The target was a WH1 domain-containing protein from Spirurina nematodes, possibly a single domain of it. Its binding site was a face of β-strands carrying exposed nonpolar side chains, bordered by helices and largely polar loops.

Target sequence: MLNASENEILYSLLGHDCISLAAGVVQLLRADPHNARVWTRAHVGVVSLVKDYPKRSYFLRLYEIFKNKFVWEQMLYKNFRVSSTATCPNLLTFEGDECMYGLNFSDREEAINFKAHLDKRFEQEQKTGRCN

The starting design was a 76-residue minibinder with two helices: MDSNEELAEEIARQSQREIYILYRLGVRLLELAERAERSSDARESRRLAEEYERAKRRYDELDERMDERFRQALQA

All structures and outcomes here are predictions, with no measurements behind them.

The binder's first helix lay across the site, placing I19 on the strands and Y23 beside target V25, V46 and I65. Its second helix brought F70 against target W39. Each round made one or more swaps in the reference, meaning the best binder so far.

Round 1 combined E9Q and G26A in the first helix with F70Q in the second. E9 had hydrogen-bonded to target T85, G26 had grazed target F66, and F70 had rested against target L29, W39, T40 and R41. In this variant, predicted recognition was poorer than in the reference. No reliable complex emerged. Losing the aromatic ring was a plausible cause, though the swaps were not separated.

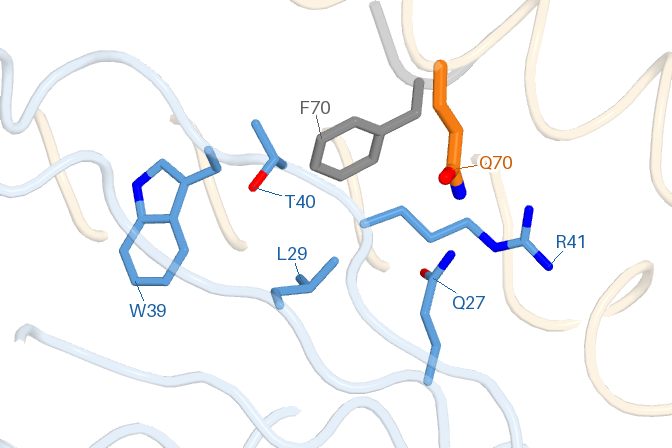
F70Q near target L29, W39 and R41, with the old side chain gray, the new one orange and target residues blue. The close-ups each come from a single predicted structure, whose polar contacts are dashed; the discussion ignores those that don't recur across predictions.

Round 2 made A12L in the first helix, where alanine had touched target L91 and formed a backbone hydrogen bond to target N104. Per the model, the swap probably enhanced recognition, and it was kept. Leucine preserved that bond and leaned on target C88, suggesting that a larger nonpolar side chain reached this loop more easily. Nearby, binder E9 traded its hydrogen bond to target T85 for one to T87.

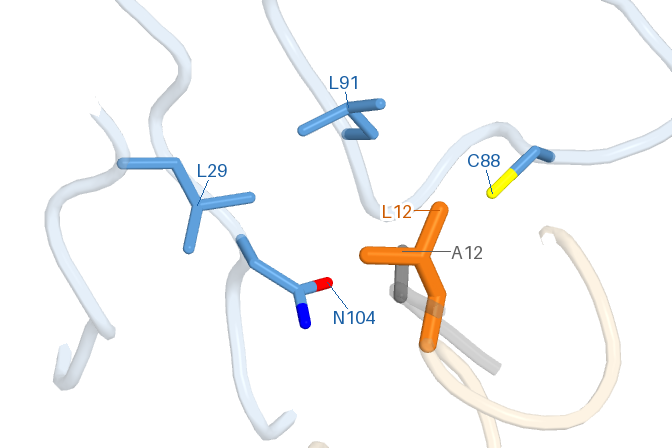
A12L beside target C88, L91 and N104.

Round 3 tested R24K, at a first-helix position that formed a salt bridge with target E6. The swap was predicted to make the binder superior to the reference and was carried forward. Lysine retained the bridge, while binder Q16 gained contact with target S106 and binder D67 with target R41. Since both side chains supplied a positive charge, the local contacts did not explain the preference.

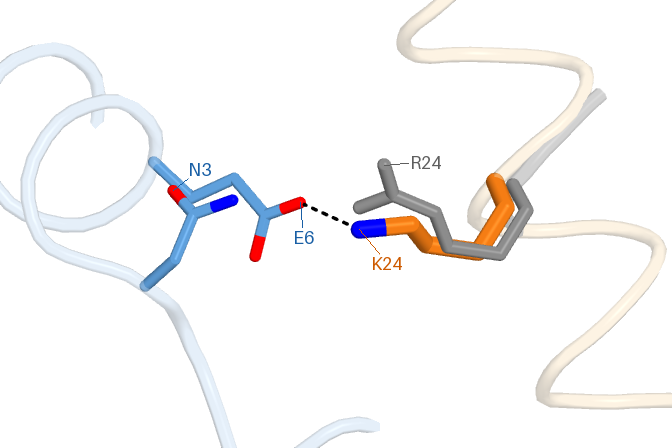
R24K beside target N3 and E6.

Round 4 paired I19R with the second-helix swap L74R. I19 had nestled among target V25, V26, Q27, N104 and S106, and L74 had touched target W39. Computed recognition was far poorer than in the reference, and the binder could not be placed with confidence. Burying a charge at position 19 would probably be costly, although L74R may have contributed.

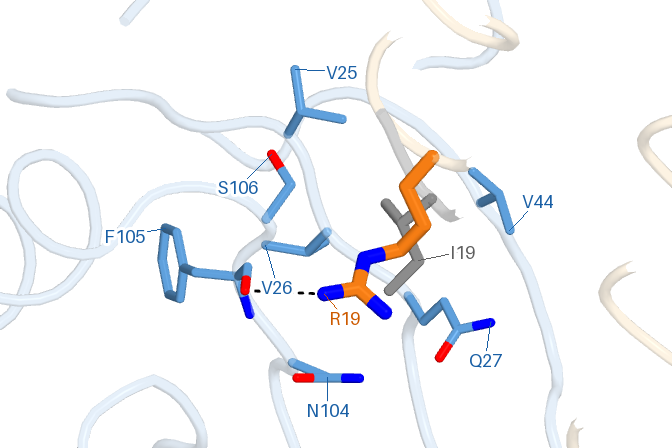
I19R among target V25, V26, Q27, N104 and S106.

Round 5 brought together N4I in the opening loop, A33G in the first helix and Y59R in the second. Only Y59 had held a steady contact, with target F66. According to the model, the set probably improved recognition, and it became the reference. I4 now lay against target W39, G33 stayed free, and R59 only brushed F66. Binder D2 gained a salt bridge to target R37, and binder E5 reached target L91. A nonpolar residue at position 4 may have anchored the loop, but its share of the gain was unknown.

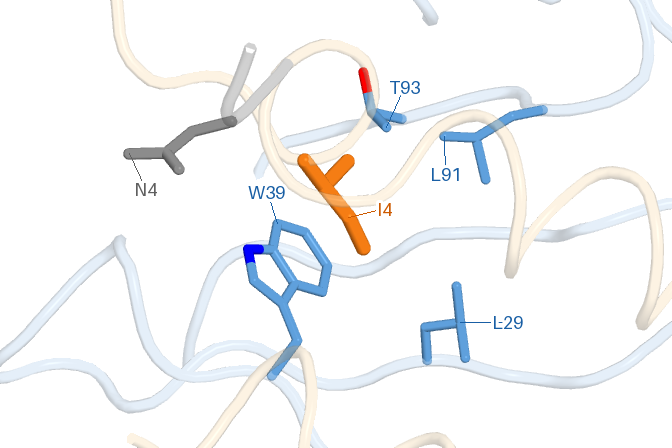
N4I near target L29, W39, L91 and T93, with the old binder superimposed on the new pose.

Round 6 made K24F, replacing the lysine paired with target E6. In modelled binding, the variant was inferior to the reference. Phenylalanine found no lasting partner, and the bridge from binder D2 to target R37 also disappeared. As both arginine and lysine had engaged E6, position 24 appeared to benefit from a positive charge.

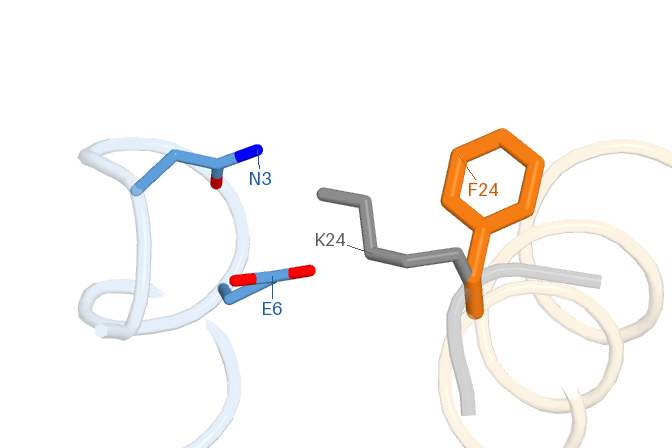
K24F beside target N3 and E6.

Round 7 tested F70R alone, at the ring lying against target L29, W39, T40 and R41. Predicted recognition was far poorer than in the reference, with no dependable binding arrangement. Arginine probably sacrificed nonpolar packing while bringing a like charge close to target R41. A need for that packing would also fit the earlier variant containing F70Q.

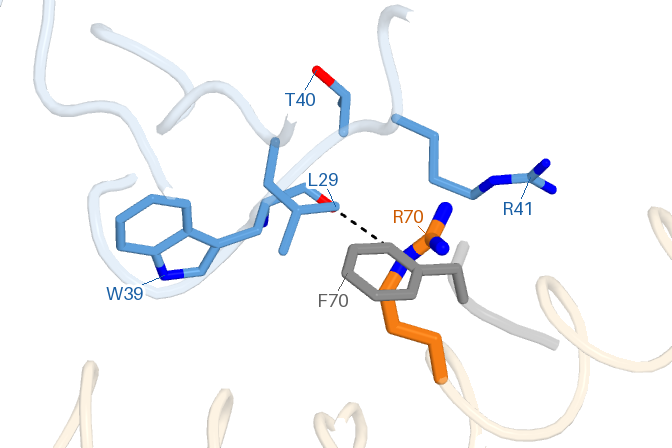
F70R among target L29, W39, T40 and R41.

Round 8 combined R13N and Y23F in the first helix. R13 had skimmed target T87, while Y23 had hydrogen-bonded to target E6 and contacted V25, V46 and I65. The model indicated that the pair probably enhanced recognition, and both were kept. N13 hydrogen-bonded to the backbone of target T87 and touched C88. F23 gave up the hydrogen bond but kept its neighbors and added target F66. A short amide may have suited the loop, and a plain ring the nonpolar patch, though neither was tested alone.

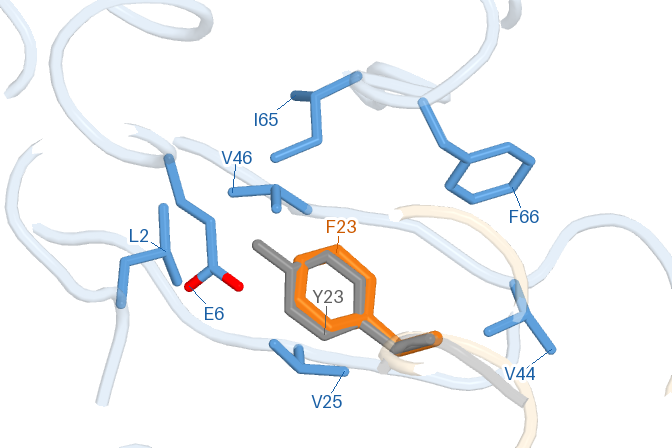
Y23F among target E6, V25, V46, I65 and F66.

Round 9 introduced D2N in the loop, Q16G in the first helix and M66I in the second. D2 had paired with target R37, Q16 had hydrogen-bonded to target N104 and touched N90 and S106, and M66 had leaned on target R41. Binding was expected to be inferior to that of the reference. N2 hydrogen-bonded to R37, G16 made little contact, and I66 still met R41. Backbone hydrogen bonds from binder L12 to target N104 and from binder D63 to R41 vanished, perhaps because glycine and β-branched isoleucine suit helices less well.

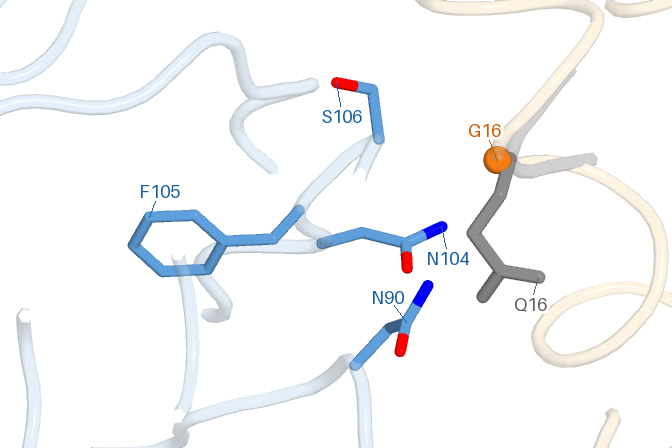
Q16G near target N90, N104, F105 and S106.

Round 10 made I4A, I19L and L30F. I4 had touched target L29 and W39, I19 had sat against target V26, Q27, N104 and S106, and first-helix L30 had met target F66. In this variant, computed recognition was far poorer than in the reference. A4 shifted to target T93, and the loop rearranged, losing the bridge from D2 to target R37. Yet L19 added target V44, and F30 added target I9. Extra contacts thus did not ensure a better fit, and either loop movement or altered side-chain shape could have been responsible.

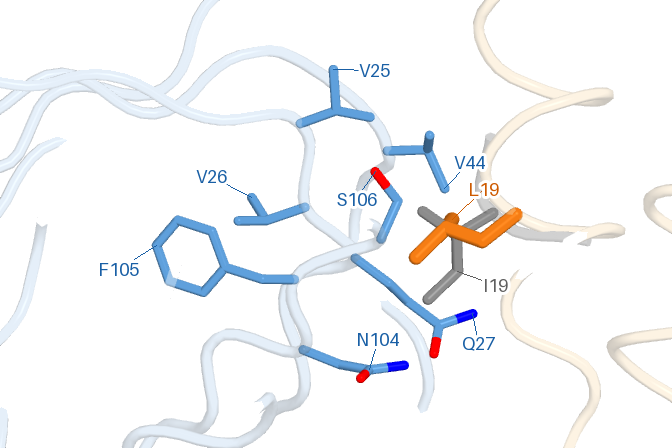
I19L among target V26, Q27, V44, N104 and S106.

Round 11 repeated D2N and Q16G, now with E9A. D2 had engaged target R37, Q16 target N90, N104 and S106, and E9 target T87 and C88. Per the model, recognition probably remained about intact, and the reference stayed. All the new residues made only glancing contact, so the old side chains seemed dispensable here. This cast suspicion on M66I in round 9, without isolating it.

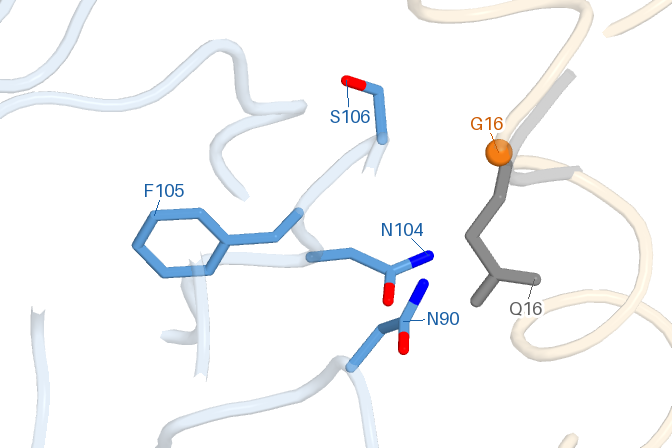
Q16G beside target N90, N104, F105 and S106.

Round 12 placed N13V, Q16Y and I19R along the first helix. N13 had bonded to the backbone of target T87, Q16 had bonded to target N104, and I19 had covered target V26 and Q27. The predicted binder was far inferior to the reference and had no trustworthy docked position. I19R was shared with round 4, again suggesting that this spot resisted a long, charged side chain, though other swaps accompanied it each time.

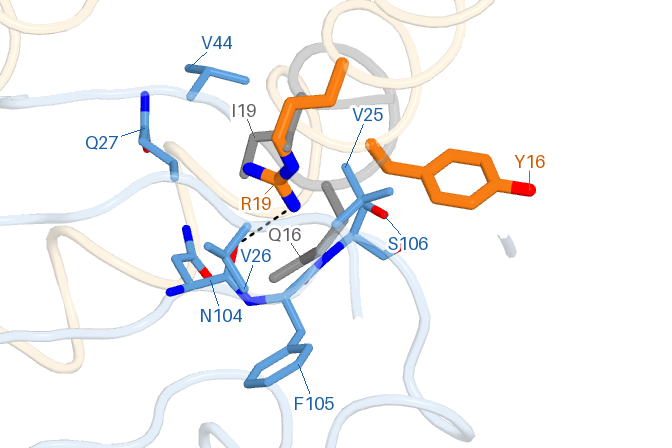
I19R and Q16Y near target V26, Q27, N104 and S106.

Round 13 made Y52W at a second-helix position with no steady target partner. Modelled recognition was about equal to that of the reference, which was retained. Tryptophan also stayed off the target, probably explaining the tolerance, although binder F23 lost touch with target F66.

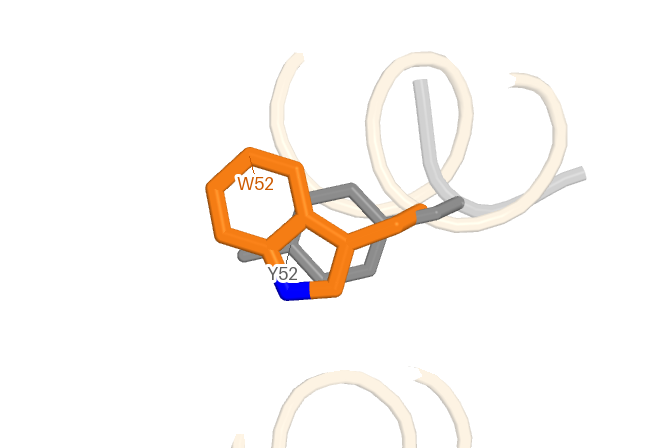
Y52W, with no target residue near enough to draw.

Round 14 tested M1N at the binder's tip, where methionine had made no lasting contact. The model suggested that recognition was probably unaffected, and the swap was not adopted. Asparagine was equally unengaged, so polarity here seemed to matter little.

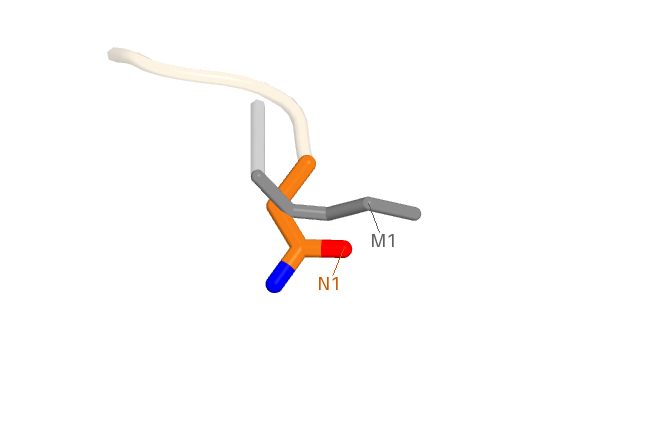
M1N, with no target residue within drawing range.

Round 15 combined S3G in the binder's loop with L29M in its first helix. Neither original residue had consistently touched the target. Predicted binding was on par with the reference, which stood. Both replacements remained outside the interface, and a lost contact between binder E5 and target L91 apparently cost little.

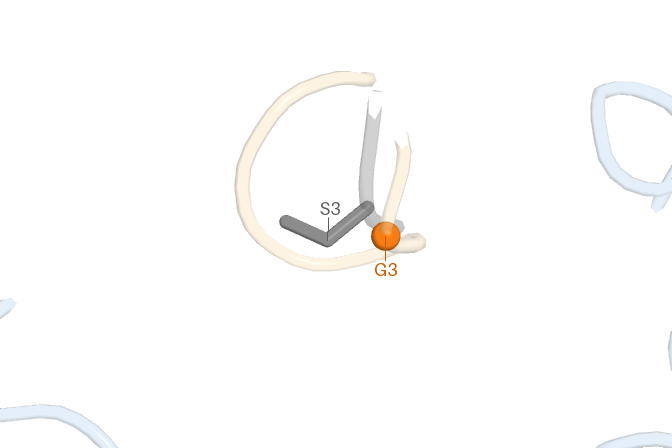
S3G, with no target residue close enough to show.

Round 16 made L30Y and L74V, replacing leucines that had rested on target F66 and W39, respectively. Computed recognition was poorer than in the reference. Y30 spread across target I9, I65 and F66, whereas the shorter V74 scarcely reached W39, and binder D2 and L7 lost contacts with target R37. Reduced cover of W39 or an awkward ring at position 30 could have accounted for the decline.

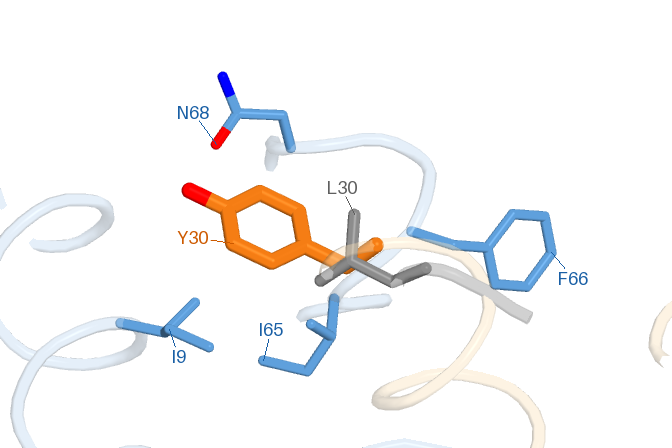
L30Y near target I9, I65, F66 and N68.

Round 17 tested E9A alone, where glutamate had lain against target T87 and C88. Per the model, it probably left recognition intact, and the reference was unchanged. Alanine hardly reached either residue, supporting the inference from round 11 that this glutamate contributed little.

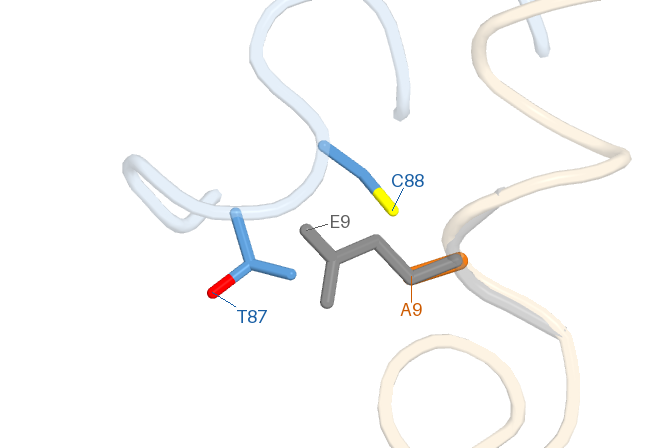
E9A beside target T87 and C88.

Round 18 combined D2E, Q16R and F23I. D2 had paired with target R37, Q16 had bonded to target N104, and F23 had contacted target E6, V25, V46, I65 and F66. Expected binding was far inferior to that of the reference, and no convincing complex formed. Isoleucine may have failed to cover the patch that both aromatic residues had occupied, but arginine at position 16 could also have interfered.

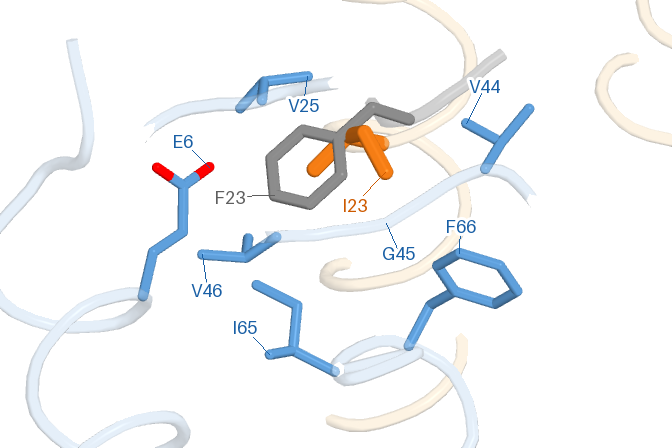
F23I among target E6, V25, V46, I65 and F66.

The best design was therefore that of round 8, which carried N4I, A12L, R13N, Y23F, R24K, A33G and Y59R. It was predicted to bind far better than the start, with a confidently modelled interface.

Final sequence: MDSIEELAEEILNQSQREIYILFKLGVRLLELGERAERSSDARESRRLAEEYERAKRRRDELDERMDERFRQALQA

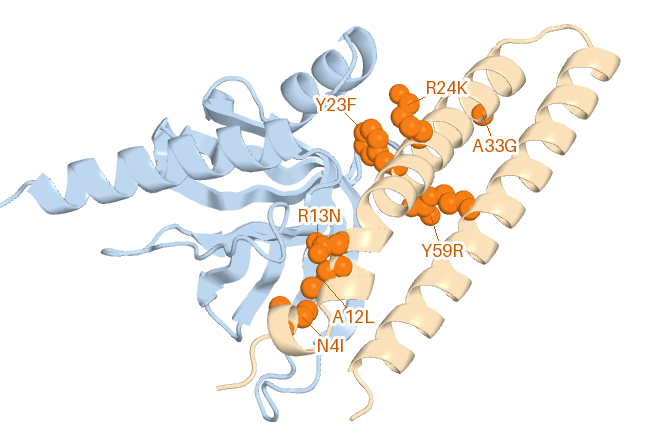
The final complex, with the target pale blue, the binder pale orange and side chains that differ from the start as orange spheres.

Overall, the predictions favored a nonpolar center, with binder I19 on the target's strands, F23 against target V25, V46, I65 and F66, and F70 against target L29 and W39. Single swaps supported phenylalanine over arginine at position 70, leucine over alanine at 12, and a positive residue, preferably lysine, at 24 opposite target E6. Support for binder I4 and L74 beside target W39, N13 at the target's T87 loop, L30 on target F66 and M66 on target R41 came only from combined swaps. Binder positions 1, 3, 9, 29 and 52 tolerated change, as did 2 and 16 in one combination. The predictions argued against arginine at 70 and loss of the charge at 24 and, less directly, against replacing I19, removing the ring at 23 or adding one at 30.